Substitutions in a nanobody against a guanylate cyclase domain-containing protein

The starting design was a nanobody (VHH) set against a guanylate cyclase domain-containing protein from Methylobacterium gnaphalii. All structures and outcomes were computed, and none has experimental confirmation. Numbering runs sequentially along each chain, without an antibody scheme.

Target: MRLQEILIEADRTMVQGPHPSTVVFADLAGFTVLTQEIGDAPAAERAAEFEALAHEVAVAKGGRLIKALGDGVMLLFGDAPSAAEAAIHLAAGASTLPPARIGLATGVIVPRDGDVFGRTVNMAARICAKARTNEVLVCEVTRAVIENAVPGAFTFAALDPVELKGFSAPVELYQTRALRPIAFGWQTTGDTPAHVSPTM

Starting design: QVQLQESGGGLVQPGGSLRLSCAASGSSRIMPLMGWYRQDPGKGRELVALIGSGGETAYAGSVKGRFTISRDNAKNTVYLEMSSLKPEDTAVYYCNAKLRRSRISEDDFWGQGTQVTVSS

Structure prediction before any mutation:
């Protein structure tokens, strides 16, 4: 019931109008090589496992899995700190999965038919493509939103500015990590990590 | 040395509109992040809106749908279009810009502020 209520509220929020939103793209590192090594059927099982993990992690942090695309997933959060916590957890993955690479962007989204579109979505996807294995990358705006909402909860290591396809100016990206161990209180324990909601 | 020059504040009736401008001088580089904060007397500064060099934006929940941030990279200038103004929007509005000098060093610049007053 609590999980279902979270999903209903998140879906209503995205459908009912524009909100400050954080888009997460994550994919499994080296999935093409993995598929060649273990075959199509076992690789598809690993992609399904990753999707299930992403769904669980998203719901636990008040977000939503928007779609799965092969070895990749797209998540949506109304709260950038929660998105970053979820992303860090998802990047580490599970023992049965390759590690993930992840990109986040914060901004306005255009919701349509259960999906989301716009520059923010495109930016998150391009950032994900620049991430290395186990890396969680954020753009400058996402960093600033997180630091404003939960000062000192995360570290941000700057990368050299990068050109992203479809963007005319180089973008500053940051590798982010939790400064403290993430208290990930999803449905199995009932505990919720302490953080301030960035509804403002 | 980067300096931020704000303009466009003033007195307006509820429901009215204002446009704030902030020009960054003293650097030929595009500022990676520019934004607007506001402050009521006796409170800390509250984030209003941010814009990155690539055009990505974020807004505080209290202003989304009413305020629009934009930038002109050629002029190193950021704008805040404010519409449907409410008495709660009354504050000193500060322009902020960040300029990264190295992987470990970032400058943080602030304007002197411009008063916005929304009152009937």

The binder's CDR1 and CDR2 lay along a target helix, with L33 on target E140 and V141 and L50 on target A144. Binder S53 hydrogen-bonded to the backbone of target P170, and the G54 backbone to target R119. In CDR3, R100, R103 and E106 formed salt bridges with target E172, D160 and R143, respectively. Each step was made on the best design so far, the template.

1. With P32S, the binder was predicted to bind the target more strongly. In CDR1, proline had rested against target E172, whereas serine only grazed E172 and E140, and binder K64 lost its contact with target H19. These contacts did not explain the gain, though removing the proline ring may have relaxed the loop. P32S entered the template.

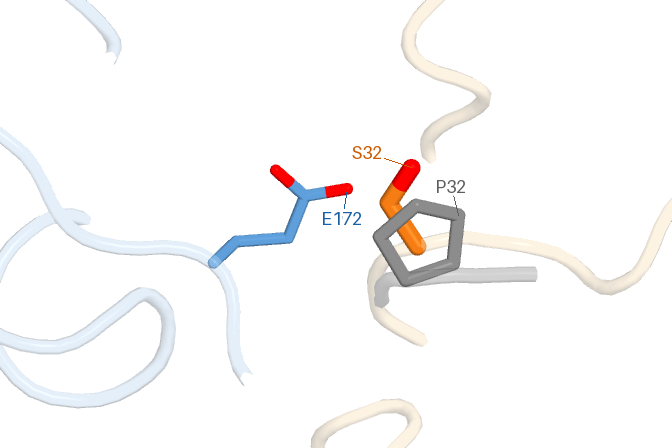
P32S beside target E172, with the old side chain gray, the new one orange and target residues blue. Dashes in these pictures mark polar contacts in a single prediction; the text goes by what most predictions agree on, which may be fewer bonds.

2. The prediction for L33Y/Y59M/E106W was a setback. Binder Y33 traded target V141 for A144, while position 59 stayed peripheral. W106 gave up the salt bridge to target R143 and lay against R143, F156 and Y174, hydrogen-bonding to the last. Binder S53 and R100 lost their hydrogen bonds to target P170 and Y174. The cost could not be assigned to one substitution, and none was kept.

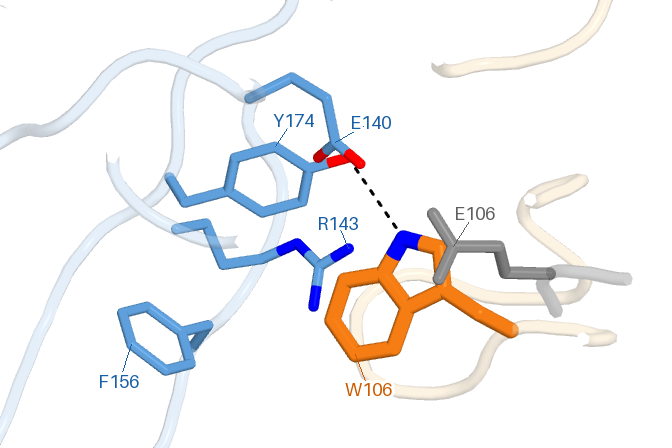
E106W with target E140, R143, F156 and Y174.

3. Once L33F was in the sequence, predicted affinity was lower. Phenylalanine kept leucine's contacts with target E140 and V141 and added A144, so lost contacts were not the cause. A rigid ring probably fitted this helix surface less well than a smaller, branched chain. The template kept L33.

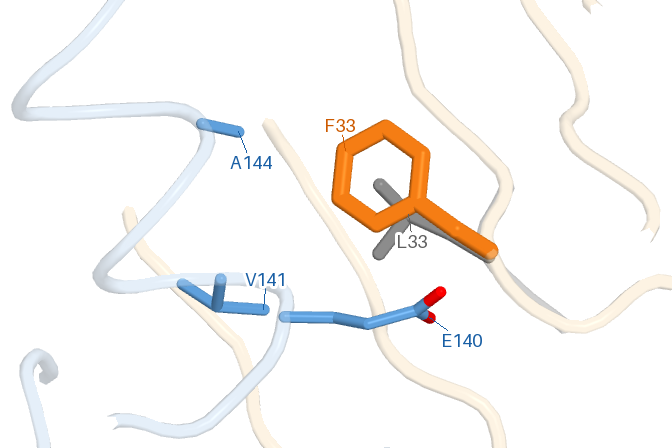
L33F with target E140, V141 and A144.

4. The L33T/T57P/Y59I variant lost predicted affinity. Binder T33 hydrogen-bonded to target E140 but no longer reached V141. In CDR2, P57 and I59 only skimmed the target, like the residues they replaced. Uncovering the nonpolar valine may have outweighed the new bond, although the three changes were not separated. All were dropped.

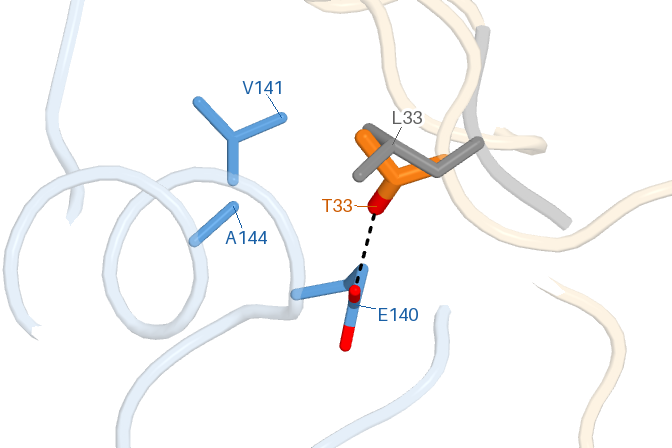
L33T with target E140, V141 and A144.

5. Given T57V/R100Y, the binder was expected to bind far worse. Binder R100 had lain across target A158, E172 and Y174, with a salt bridge to E172 and a hydrogen bond to Y174. Tyrosine merely brushed target P161 and Y174, and the binder shifted on the target. Position 57 was marginal before and after, making the lost arginine the likelier, though unproven, cause. The template stood.

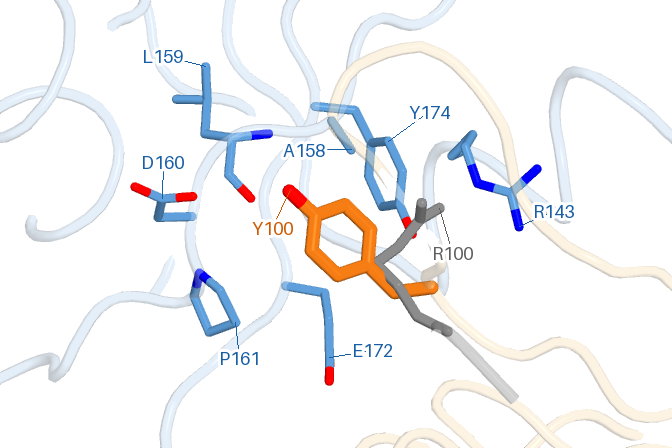
R100Y with target R143, A158, P161, E172 and Y174.

6. What L33K/G54L/R100V did was sharply reduce predicted binding. The variant could not be placed reliably, so its contacts were unknown. It put a charge where leucine had covered target V141, added bulk beside the target's F167–P170 loop and removed the arginine paired with target E172. Any of these could have contributed, and the set was discarded.

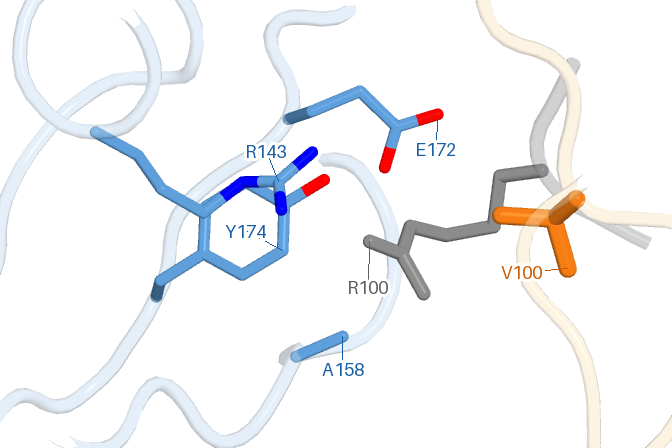
R100V, overlaid on the template's pose, with target R143, A158, E172 and Y174.

7. With L33Y/G54L, the binder was predicted to bind much less strongly. Binder L54 reached target M123, F167, A169 and V171, and its backbone bonded to R119, while Y33 again exchanged target V141 for A144. However, the binder moved, and its S53 lost the hydrogen bond to target P170. The new side chains may have found room only by displacing the rest of the interface. Neither was retained.

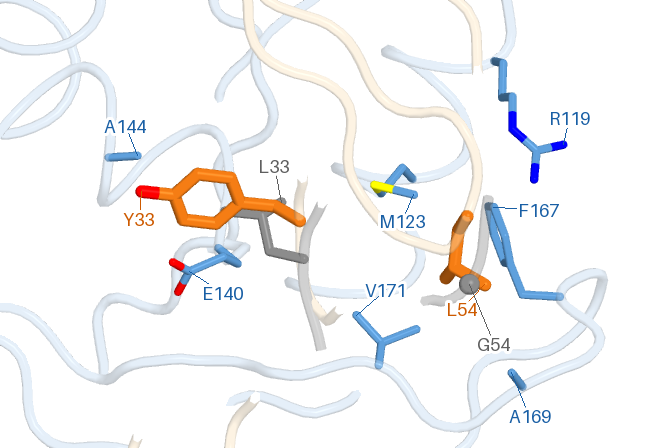
G54L and L33Y with target R119, M123, E140, A144, F167, A169 and V171.

8. L33N amounted to a predicted setback. Asparagine hydrogen-bonded to target E140 and left V141, as threonine had, while binder S32 gained a hydrogen bond to target E172. Since this substitution stood alone, it suggested that added polar bonds did not make up for leucine's nonpolar fit. L33 stayed.

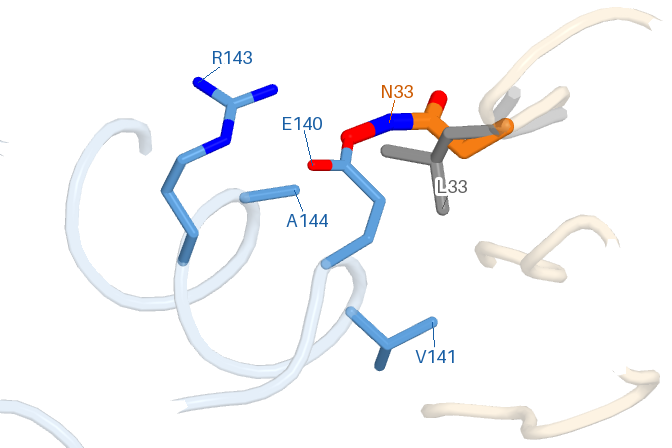
L33N with target E140, V141, R143 and A144.

9. Once L50H/G54S was introduced, predicted affinity was far lower. No dependable arrangement of the complex emerged. Binder L50 had covered target V141 and A144, a nonpolar patch that a polar histidine might suit poorly, and even serine might have crowded the target loop beside binder G54. The two effects could not be told apart, and the template was unchanged.

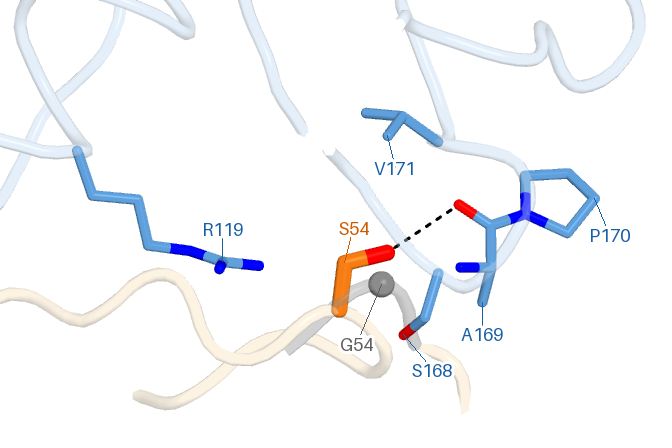
G54S with target R119, S168, A169, P170 and V171.

10. The S32Y/S53D/E56Y variant lost a great deal of predicted affinity, and its position on the target was uncertain. In the template, binder S53 bonded to the backbone of target P170, and E56 lay on target M123 and V141. Aspartate normally cannot donate a hydrogen bond to a backbone carbonyl, and the two tyrosines added considerable bulk. Both explanations were plausible, and nothing was carried forward.

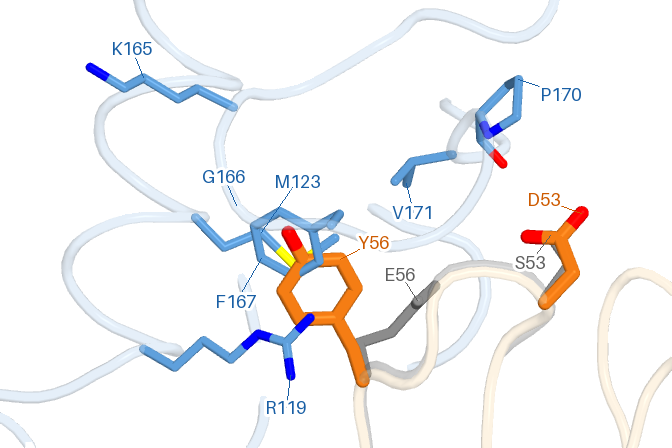
E56Y and S53D, overlaid on the template's pose, with target R119, M123, F167, P170 and V171.

11. Given K98R/I104N, the binder was expected to bind better. In CDR3, K98 had made only glancing contact with target E140 and R143. Arginine formed salt bridges with target E140 and E147, despite the like charge of R143 nearby. Its longer reach and broad charged group offered a likely explanation, but an indirect effect of binder position 104, which had no steady target contact before or after, remained possible. Both joined the template.

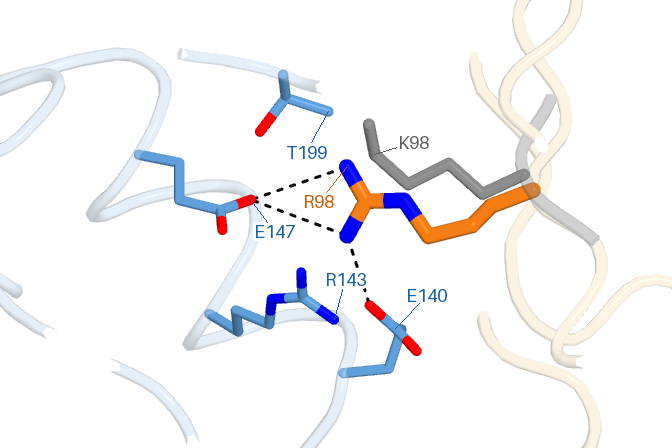
K98R with target E140, R143 and E147.

12. The effect of S32Y/S53F/R98M was a steep fall in predicted binding, with no trustworthy pose to inspect. Methionine could not keep binder R98's salt bridges to target E140 and E147, and phenylalanine lacked the hydroxyl of binder S53 next to target P170. Tyrosine also put a large ring where binder S32 touched target E172. Their shares of the loss were unknown, and all were set aside.

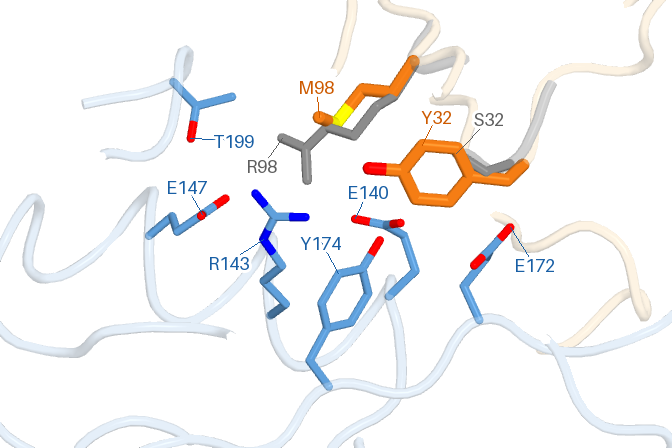
S32Y and R98M, overlaid on the template's pose, with target E140, R143, E147, E172 and Y174.

13. With E56D/T57A/E106F, the binder was predicted to bind more strongly. Binder D56 kept target M123 but released V141, and A57 remained peripheral. F106 gave up the salt bridge to target R143, escaped the like charge of E140 and settled on A158, E172 and Y174. Binder R100 moved off target Y174 onto P161 and bonded to the L159 backbone, while R98 lost its bridge to target E147. Aromatic packing may have helped, but it was not isolated, and tryptophan here had been part of a losing set in step 2. All three entered the template.

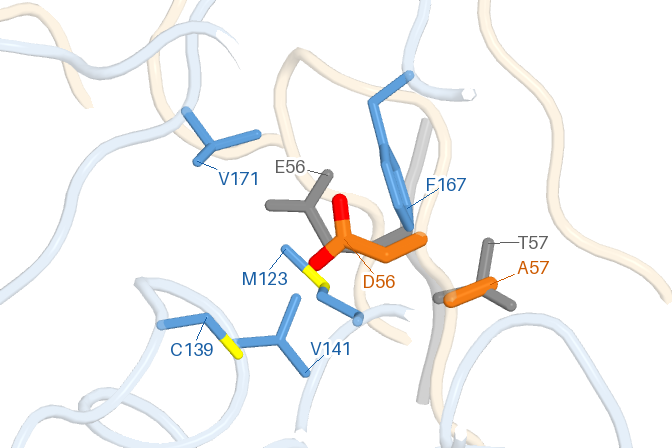
E56D and T57A with target M123, C139, V141, F167 and V171.

14. Y59H came out as a neutral change in predicted binding. The CDR2 tyrosine had leaned on target V108, whereas histidine only brushed target P20. The V108 contact therefore seemed to contribute little. The template kept Y59.

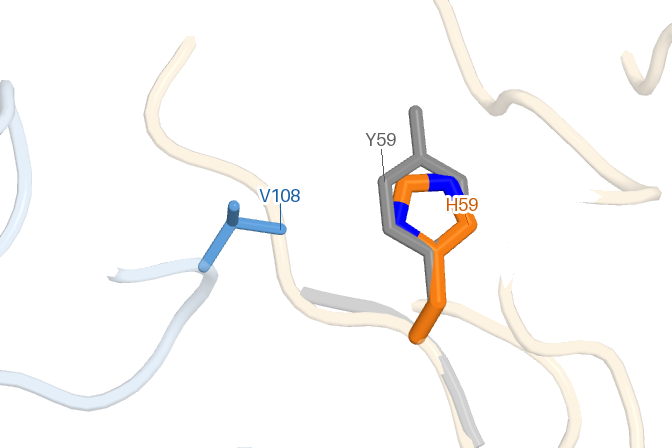
Y59H with target V108.

15. Once A57S was in the sequence, predicted affinity was lower. Both residues barely reached the target, near T106 and G107, so the effect was probably indirect. Binder G54 lost its backbone hydrogen bond to target S168, binder A58 left target T106, and binder F106 left target E172. The added hydroxyl may have altered how CDR2 was seated. A57 remained.

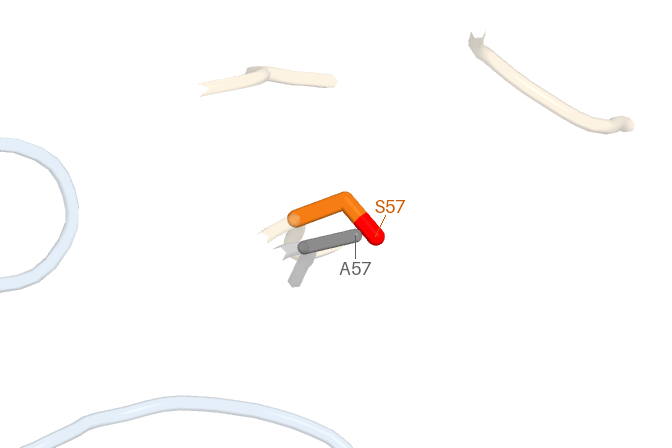
Close-up of A57S in the binder.

16. The L33M variant lost predicted affinity. Methionine held target E140 but exchanged V141 for A144, and binder R98 gained a hydrogen bond to target Y174. Nonpolar character alone was apparently not enough. Together with the phenylalanine and asparagine results, this pointed to leucine's particular size and branching, and L33 was retained.

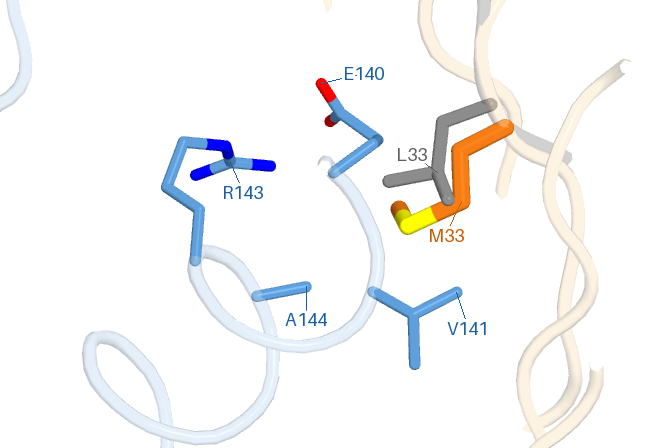
L33M with target E140, V141, R143 and A144.

17. Given S53D/A57T, the binder was expected to bind far worse. Binder D53 lost serine's hydrogen bond to the target P170 backbone and only grazed P170 and V171. T57 stayed marginal, but binder L50, G54 and A58 lost contacts with target V141, S168 and P20, respectively. A carboxylate facing the backbone could have unsettled CDR2, although reversing T57A may also have mattered. Neither was kept.

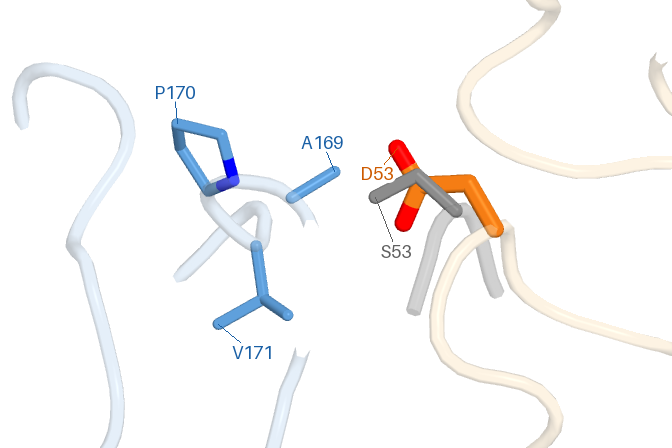
S53D with target A169, P170 and V171.

The best design was that of step 13, carrying P32S/E56D/T57A/K98R/I104N/E106F. It had a confidently modelled interface and was predicted to bind far better than the start.

Final design: QVQLQESGGGLVQPGGSLRLSCAASGSSRIMSLMGWYRQDPGKGRELVALIGSGGDAAYAGSVKGRFTISRDNAKNTVYLEMSSLKPEDTAVYYCNARLRRSRNSFDDFWGQGTQVTVSS

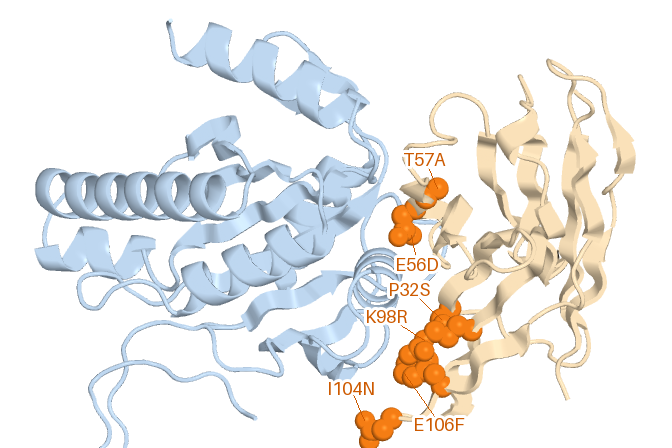
The final complex, with the target pale blue, the binder pale orange and side chains that differ from the start as orange spheres.

Against the target's E140–A144 helix, the predictions favored leucine at binder position 33 over aromatic, polar or unbranched alternatives, with L50 covering target V141 and A144. In CDR2 they favored small residues: S53 bonding to the target P170 backbone, G54 bonding through its backbone to target R119 and S168, and alanine over serine at 57. Serine was preferred to proline at binder position 32, while 59 tolerated histidine.

In CDR3, the favored design paired R98, R100 and R103 with target E140, E172 and D160, and laid F106 on target A158, E172 and Y174. The predictions argued against replacing binder L33 or L50, adding bulk or charge at 53 or 54, and removing the arginines at 98 or 100. Of these warnings, only the one for L33 rested on single substitutions.